The target is a GFA family protein, with this sequence: MTTGTAGAQAPGKHEGAFPCGGCLCSGVRWRVRGALADVVACHCGQCHKTSGHFAAMTHAPLARFDLVEQASLAWYRSSPTVSRGFCRTCGGNLFWREDGADSIYITAGSIDGPSGLTTVAHIFCDVKGDYYDLPTDMPLYPEDL

The starting antibody Fv, its heavy (H:) and light (L:) chains each numbered sequentially, was: VH: EVQLVQSGAEVKKPGESLKISCKGSGYTFTAYYIHWVRQAPGQRLEWMGSILPRTGRTAYNQKFKDRFVFSLDTSVSTAYLQISSLKAEDTAVYYCARSKKEALEYWGQGTTVTVSS VL: DIQMTQSPSSVSASVGDRVTITCSASQGINNYLNWYQQKPGKAPKLLIYHASTLQSGVPSRFSGSGSGTDFTLTISSLQPEDFATYYCQYFDQGIGTFGGGTKLEIK

Predicted structure:
């Protein structure tokens, strides 16, 4: 097995192991055949409402993304171009996808076990909630990357 | 002081193309989306889409995917809207706007485009 | 698709009247509902953002309220300079949807 993906991919991937995860009840299970991107924390209003806090997201190419189990997967169209995937049984927030994109965003908290990932940026910081502070030692963007 | 200044009015014939400019000043141009909004005569405002100057990433309203192209020249803090194969129904005022806190706080003055045979 | 429906499409009122304009979303939305004023021949001007927050420099006679699917712009005492068209807009992550507008005529 090779980990040929470059860039913000998780360092130290074990040979033969693919990142996987899911919701609390396992009614939705996913797997990525390759590395995940490093994490971006999004503080936009939709991420607040769907996650109950900001949303920490990794991403991967759709071509390497598998839904291993999807019995309880539901999609909510949150904008003209964006759908958000969640578990209808346990409420787990899992996916964000833009129409026509060749990648999918996955909540970092849905990853099983140690991820090897790092949060590398915070976005939409000009609308963050008022009850928490941001780190001072990494990029903070008022809007998107 | 944040300002967006658009290029002047255009009168065109069907089938022609045009390019509207929107120059931003008084802020870090690369940090905020530029939005394009259309208003046909007597009609509602229509969000056409956006572009992020730092990356060139675009999002288009589905209605405007085919003949409308957003672009940038960040060296002069300018966003562009290009419209090809103009139709009479493209007659409208075109605004650029910059978001702040998920609202369109800053607007250009508008560019009036008239397409007539 | 989230659609924004404004009502009324037009209203005629006298100086000093209380005017209420409503905006309904086709599904529940967060509070990123904005209100704009547009005078003839001019660009829109932001009045209220995040449903109820008054933009700096906007007179206190303007107020916004609502949540979920139903939102309201209120002008508590109409002034002659308030002749304009008013638009609501849902706007999140750089994606916006405008309502159809409400034309406010004085008298």
């Amino acid at each position: 097995m090779t980990t040929g993906t470059a860039g913000a991919q998780a360092p130290g991937k074990h040979e033969g192991a693919f990142p996987c995860g899911g919701c609390l009840c396992s009614g939705v299970r996913w797997r990525v055949r390759g590395a995940l991107a490093d994490v971006v924390a999004c503080h936009c209003g939709q991420c607040h409402k769907t996650s109950g806090h900001f949303a920490a997201m990794t991403h991967a190419p759709l071509a390497r993304f598998d839904l291993v189990e999807q019995a309880s997967l539901a999609w909510y169209r949150s904008s003209p171009t964006v759908s958000r995937g969640f578990c209808r049984t346990c409420g787990g927030n899992l996916f964000w996808r833009e129409d026509g994109a060749d990648s999918i965003y996955i909540t970092a908290g849905s990853i099983d076990g140690p991820s090897g990932l790092t949060t590398v940026a915070h976005i939409f910081c000009d609308v963050k909630g008022d009850y928490y502070d941001l780190p001072t030692d990494m990029p903070l963007y008022p809007e998107d990357l | 002081e944040v300002q967006l200044v658009q290029s002047g009015a255009e009168v065109k014939k069907p089938g022609e193309s045009l390019k509207i400019s929107c120059k931003g000043s008084g802020y870090t141009f690369t940090a905020y989306y530029i939005h394009w909004v259309r208003q046909a005569p007597g009609q509602r405002l229509e969000w056409m889409g956006s572009i992020l100057p730092r990356t060139g990433r675009t999002a288009y309203n589905q209605k405007f995917k085919d003949r409308f192209v957003f672009s940038l020249d960040t060296s002069v803090s300018t966003a562009y809207l290009q419209i090809s194969s103009l139709k009479a129904e493209d007659t409208a005022v075109y605004y650029c706007a910059r978001s702040k806190k998920e609202a369109l706080e800053y607007w250009g003055q508008g560019t009036t485009v008239t397409v007539s045979s | 698709d989230i659609q924004m429906t404004q009502s009324p499409s037009s209203v005629s009122a006298s100086v000093g009247d209380r005017v209420t304009i409503t905006c309904s979303a086709s599904q529940g939305i967060n509070n990123y509902l904005n209100w704009y004023q547009q005078k003839p021949g001019k660009a829109p001007k932001l009045l209220i953002y995040h449903a109820s927050t008054l933009q700096s420099g906007v007179p206190s006679r303007f107020s916004g309220s609502g949540s979920g699917t139903d939102f309201t712009l209120t002008i508590s005492s109409l002034q002659p300079e308030d002749f304009a068209t008013y638009y609501c807009q849902y706007f999140d992550q750089g994606i916006g949807t405008f309502g159809g507008g409400t034309k406010l005529e004085i008298k």

All structures and binding effects here were computed, not measured.

The first mutant combined H:R57P and L:I95K. In CDR-H2, H:Arg57 had formed salt bridges with the target's Glu98 and Asp144 (target residues carry no prefix), while L:Ile95 in CDR-L3 lay against Pro80. Predicted affinity sank far below that of the starting design, the incumbent, and no reliable pose emerged. Lost charge pairing, a proline-strained loop or lysine on a nonpolar surface could each have contributed.

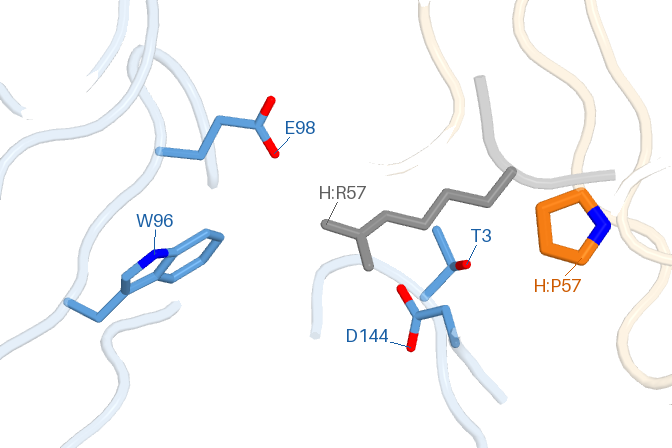
H:R57P near target Glu98 and Asp144, with the old side chain gray, the new one orange and target residues blue. Here and below, any dashes link polar atoms that lie close in one sampled model; some don't hold up in repeat predictions, and the text doesn't count them.

Next came H:Y33V with H:S99L. H:Tyr33 in CDR-H1 had packed against Glu143 and Asp144, hydrogen-bonding to Glu143 through its backbone and also to Asp144. H:Ser99 in CDR-H3 also bonded to Glu143. The complex was predicted to bind far less tightly than the incumbent and could not be modelled with confidence. Both swaps removed hydroxyls beside acidic residues, plausibly leaving carboxylates short of partners.

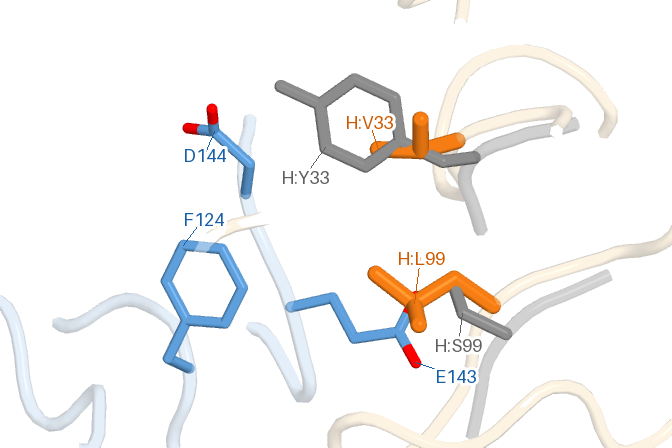
H:Y33V and H:S99L near target Phe124, Glu143 and Asp144.

H:Y33H changed the same tyrosine alone, offering Glu143 and Asp144 a smaller polar ring. Predicted affinity improved, and this mutant became the incumbent. H:His33 kept the backbone bond to Glu143 and added a side-chain bond to it, although the Asp144 contacts disappeared, as did L:Asn30's contact with Lys49. The imidazole may have been better placed to donate to the glutamate.

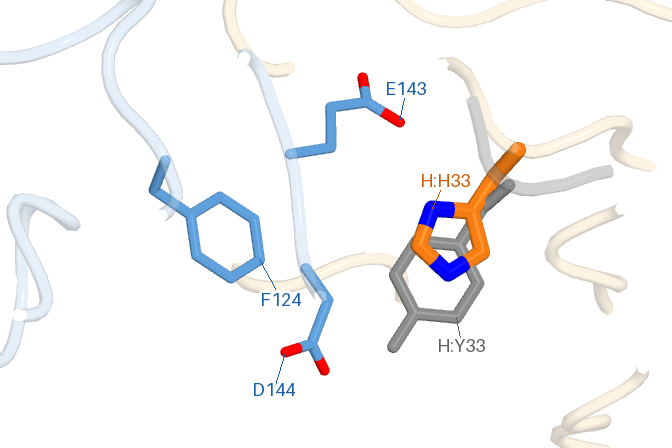
H:Y33H near target Phe124, Glu143 and Asp144.

H:K101N was paired with L:H50I. H:Lys101 in CDR-H3 had rested on Asp126 and bonded to it through its backbone, whereas L:His50 in CDR-L2 only grazed Val127. Our model estimated that the pair greatly diminished binding, and it found no trustworthy pose. Asparagine could in principle keep a backbone bond, so lysine's length or charge may have mattered, though the light-chain swap could also have been responsible.

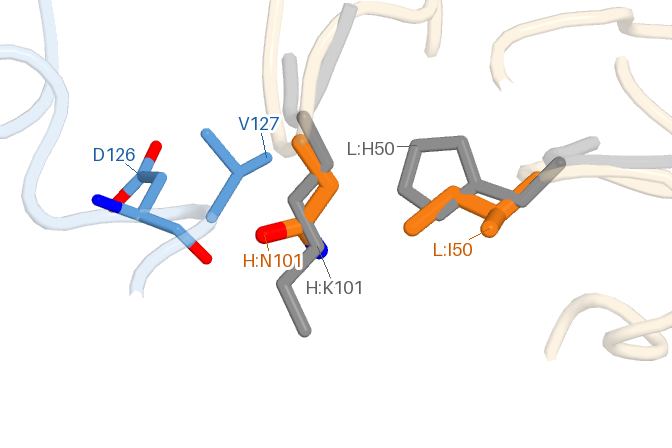
H:K101N and L:H50I near target Asp126 and Val127.

Another mutant carried H:A31L and H:T55S. H:Ala31 in CDR-H1 had sat against Pro142, and H:Thr55 in CDR-H2 brushed Leu145. Computed affinity rose above the incumbent's, so both swaps were carried forward. H:Leu31 stayed on Pro142, H:Ser55 still brushed Leu145, and H:Leu52 gained packing against Leu145. Better nonpolar contact along the target's C-terminal tail was a plausible reason, but neither swap was tested alone.

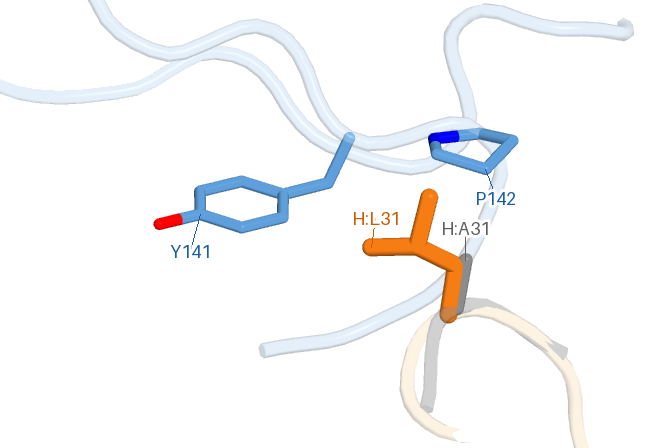
H:A31L near target Tyr141 and Pro142.

H:R54S shortened a CDR-H2 arginine that had leaned on Tyr141. The complex was predicted to bind about as tightly as the incumbent, which was retained. H:Ser54 left Tyr141 and only skimmed Leu145, suggesting that arginine's charge and packing had brought little net benefit.

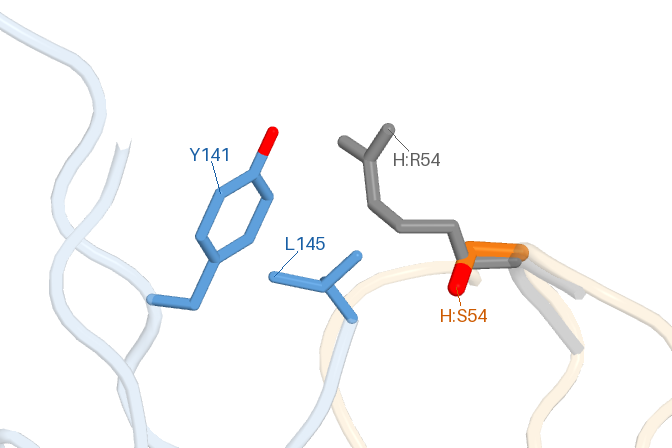
H:R54S near target Tyr141 and Leu145.

H:L52I was then combined with L:D92I. H:Leu52 in CDR-H2 had packed against Asp144 and Leu145, and L:Asp92 in CDR-L3 had lain against Gln46, hydrogen-bonded to its backbone. Predicted affinity declined sharply. H:Ile52 held only Leu145, and L:Ile92 touched Gln46 without the bond. H:His33 traded its side-chain bond to Glu143 for one to the Asp144 backbone, while H:Glu102 lost Phe124 and L:Tyr32 lost Val127. Disturbing polar contacts on both chains may have explained the large drop.

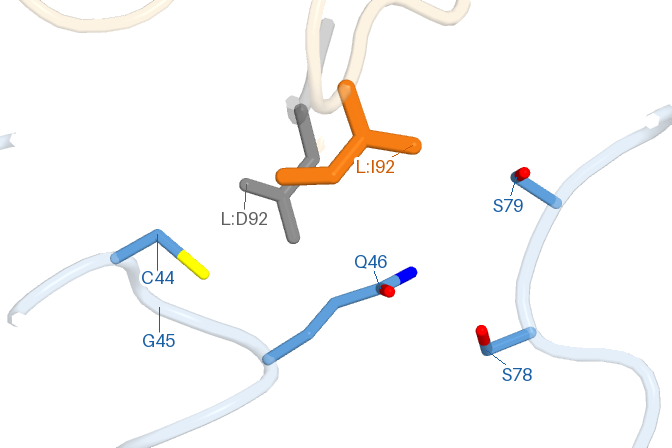
L:D92I near target Cys44, Gly45 and Gln46.

H:L52V with H:R54I placed β-branched side chains where leucine had met Asp144 and Leu145 and arginine had met Tyr141. Our model estimated that this diminished binding. Both new residues packed only on Leu145, and H:His33 again exchanged its Glu143 side-chain bond for the Asp144 backbone. That recurring shift suggested that leucine at H:52 helped hold the tail in position for the histidine.

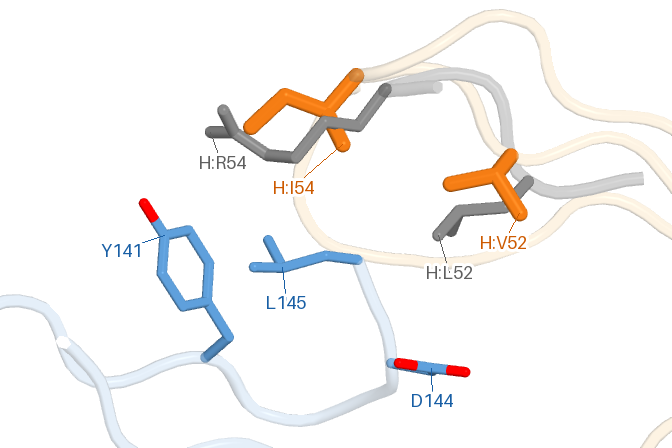
H:L52V and H:R54I near target Tyr141, Asp144 and Leu145.

H:L52V was also tried with H:R54F, replacing the same leucine on Asp144 and Leu145 and the same arginine on Tyr141. Predicted affinity fell far below the incumbent's. Both residues again settled on Leu145, and H:His33 switched partners as before. Only H:54 differed from the previous mutant, so phenylalanine appeared less suitable than isoleucine beside H:Val52. The contacts did not show why.

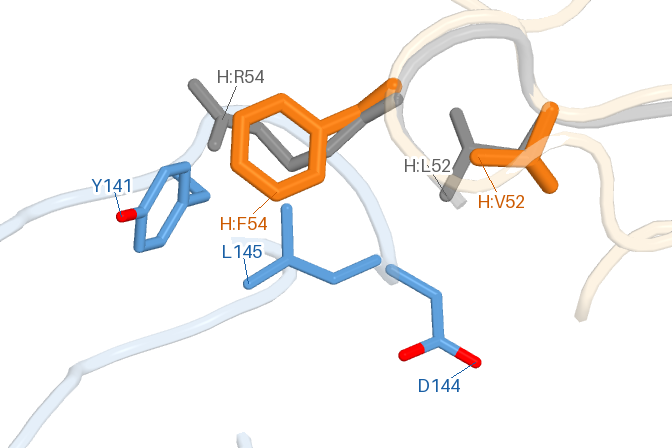
H:L52V and H:R54F near target Tyr141, Asp144 and Leu145.

L:N30R altered a CDR-L1 asparagine that, in the incumbent, was back against Lys49. The complex was predicted to bind less tightly. L:Arg30 still touched Lys49, but H:Glu102 lost Phe124 and L:Tyr32 lost Val127. Placing one positive charge beside another may have unsettled the neighboring packing.

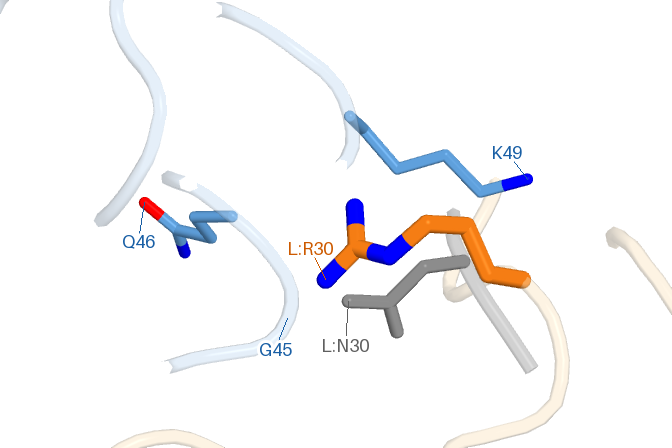
L:N30R near target Gly45, Gln46 and Lys49.

H:L52I returned with H:K100W. The leucine had covered Asp144 and Leu145, while H:Lys100 in CDR-H3 made only glancing contact with Asp126 and Glu143. Predicted affinity declined. H:Ile52 kept both partners, yet H:His33 once more gave up its Glu143 side-chain bond for the Asp144 backbone. H:Trp100 remained peripheral. The histidine's shift or the loss of a positive charge near acidic residues could have been the cost.

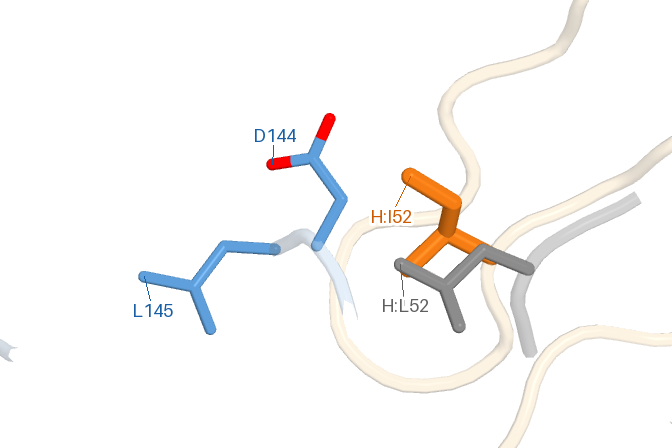
H:L52I near target Asp144 and Leu145.

H:R54L and L:N30I made nonpolar substitutions for the arginine on Tyr141 and the asparagine on Lys49. Our model estimated that they boosted binding, and both entered the incumbent. H:Leu54 spanned Tyr141 and Leu145, which serine, isoleucine and phenylalanine had not done. L:Ile30 packed against Gly45 as well as Lys49, presumably using lysine's hydrocarbon stem without the repulsion arginine would bring. Either swap, or both, may have supplied the gain.

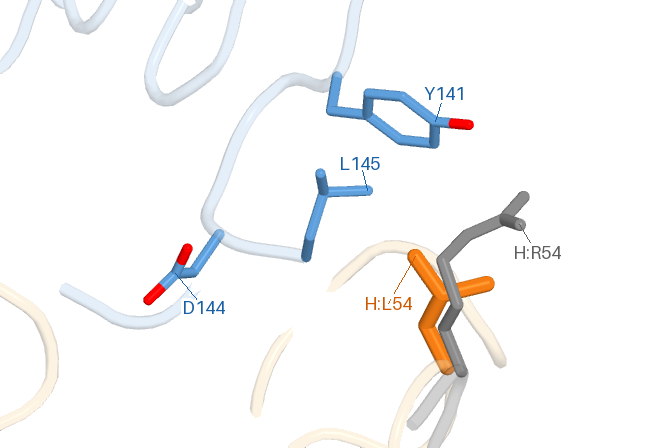
H:R54L near target Tyr141, Asp144 and Leu145.

In CDR-H3, H:S99G accompanied H:A103S. H:Ser99 had hydrogen-bonded to Glu143, and H:Ala103 had no lasting target contact. Computed affinity dropped below the incumbent's. H:Gly99 barely reached Glu143, and H:Ser103 remained unengaged. The missing hydroxyl was the likelier cause, consistent with the earlier mutant containing H:S99L, though neither isolated this position.

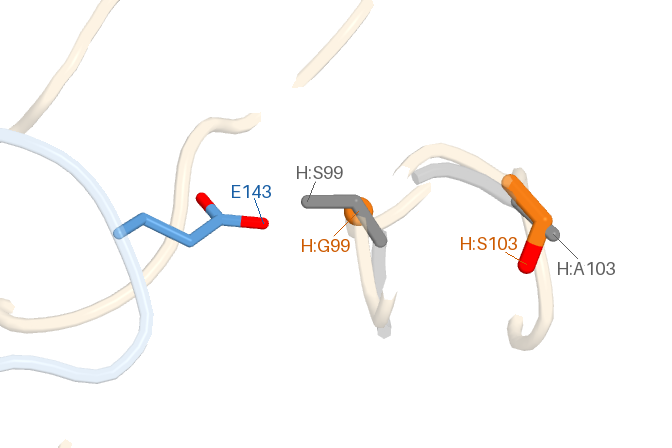
H:S99G and H:A103S near target Glu143.

H:S55T restored threonine where serine had brushed Leu145, while L:I30G removed the side chain lying on Gly45 and Lys49. The complex was predicted to bind far less tightly, and its pose shifted. H:Thr55 made no steady contact, and L:Gly30 only grazed Gln46, Tyr76 and Ser78. New contacts appeared, including a bond from H:Arg57 to the Leu145 backbone, but H:Leu31 lost Tyr141, H:Leu52 lost Asp144 and H:Leu54 lost Leu145. Isoleucine may have steadied the whole orientation, although threonine's share was unresolved.

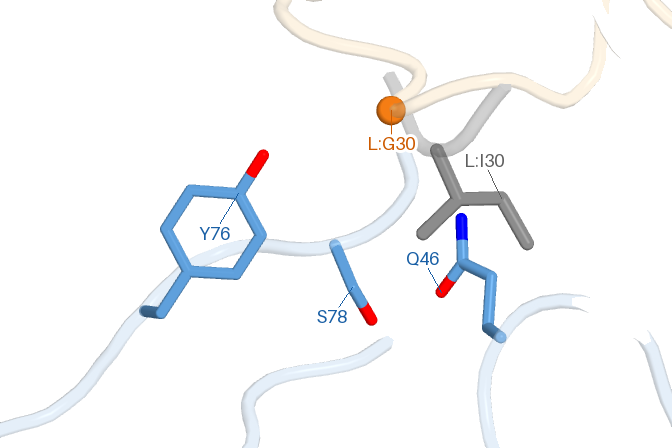
L:I30G near target Gln46, Tyr76 and Ser78, with the old binder laid onto the new pose.

H:L31P was combined with L:Y32V. H:Leu31 had by now packed against both Tyr141 and Pro142, and L:Tyr32 in CDR-L1 had contacted Gly45 and Val127 while hydrogen-bonding to the Gly45 backbone. Predicted affinity declined steeply. H:Pro31 retained only Pro142, and L:Val32 had no stable target contact. Both replacements probably lacked the necessary reach, and valine also lacked tyrosine's hydroxyl.

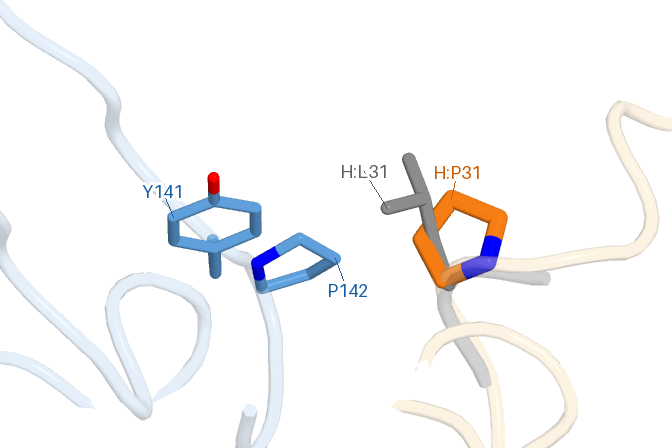
H:L31P near target Tyr141 and Pro142.

The best design overall carried H:A31L, H:Y33H, H:R54L, H:T55S and L:N30I. It was predicted to bind far better than the starting design, with moderate confidence in its modelled interface.

Its sequence was: VH: EVQLVQSGAEVKKPGESLKISCKGSGYTFTLYHIHWVRQAPGQRLEWMGSILPLSGRTAYNQKFKDRFVFSLDTSVSTAYLQISSLKAEDTAVYYCARSKKEALEYWGQGTTVTVSS VL: DIQMTQSPSSVSASVGDRVTITCSASQGIINYLNWYQQKPGKAPKLLIYHASTLQSGVPSRFSGSGSGTDFTLTISSLQPEDFATYYCQYFDQGIGTFGGGTKLEIK

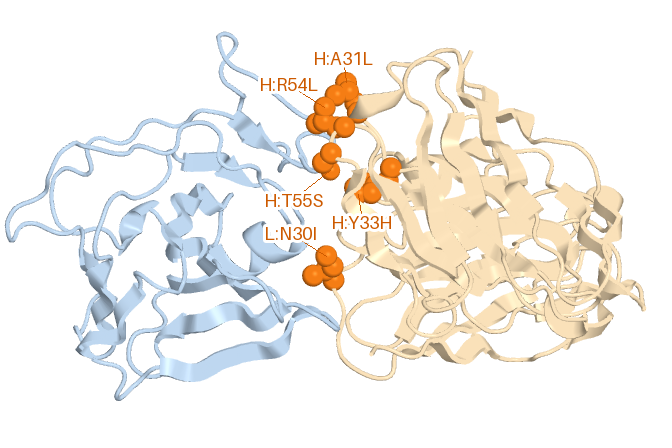
The whole final complex, with the target pale blue, the binder pale orange and side chains that differ from the start as orange spheres.

The predictions favored a heavy chain that matched the mixed chemistry of the target's tail: leucines at H:31, H:52 and H:54 around Tyr141, Pro142 and Leu145, with H:His33 and H:Ser99 hydrogen-bonding to Glu143. H:Tyr32 added packing, and serine was retained at H:55. Nearby, H:Arg57 paired with Glu98, H:Lys101 held Asp126, and H:Glu102 touched Val127. On the light chain, they favored nonpolar bulk at L:30 against Gly45 and Lys49, tyrosine at L:32 reaching Gly45 and Val127, and a polar L:Asp92 at Gln46, with L:Gln93 against Cys44 and Phe124.

They disfavored a positive charge beside Lys49, β-branching at H:52, removal of Glu143's hydrogen-bond partners, and shrinking the CDR-L1 contact residues. Apart from histidine at H:33 and the penalty for arginine at L:30, these preferences rested largely on paired swaps or retained contacts, so they remained tentative for individual positions.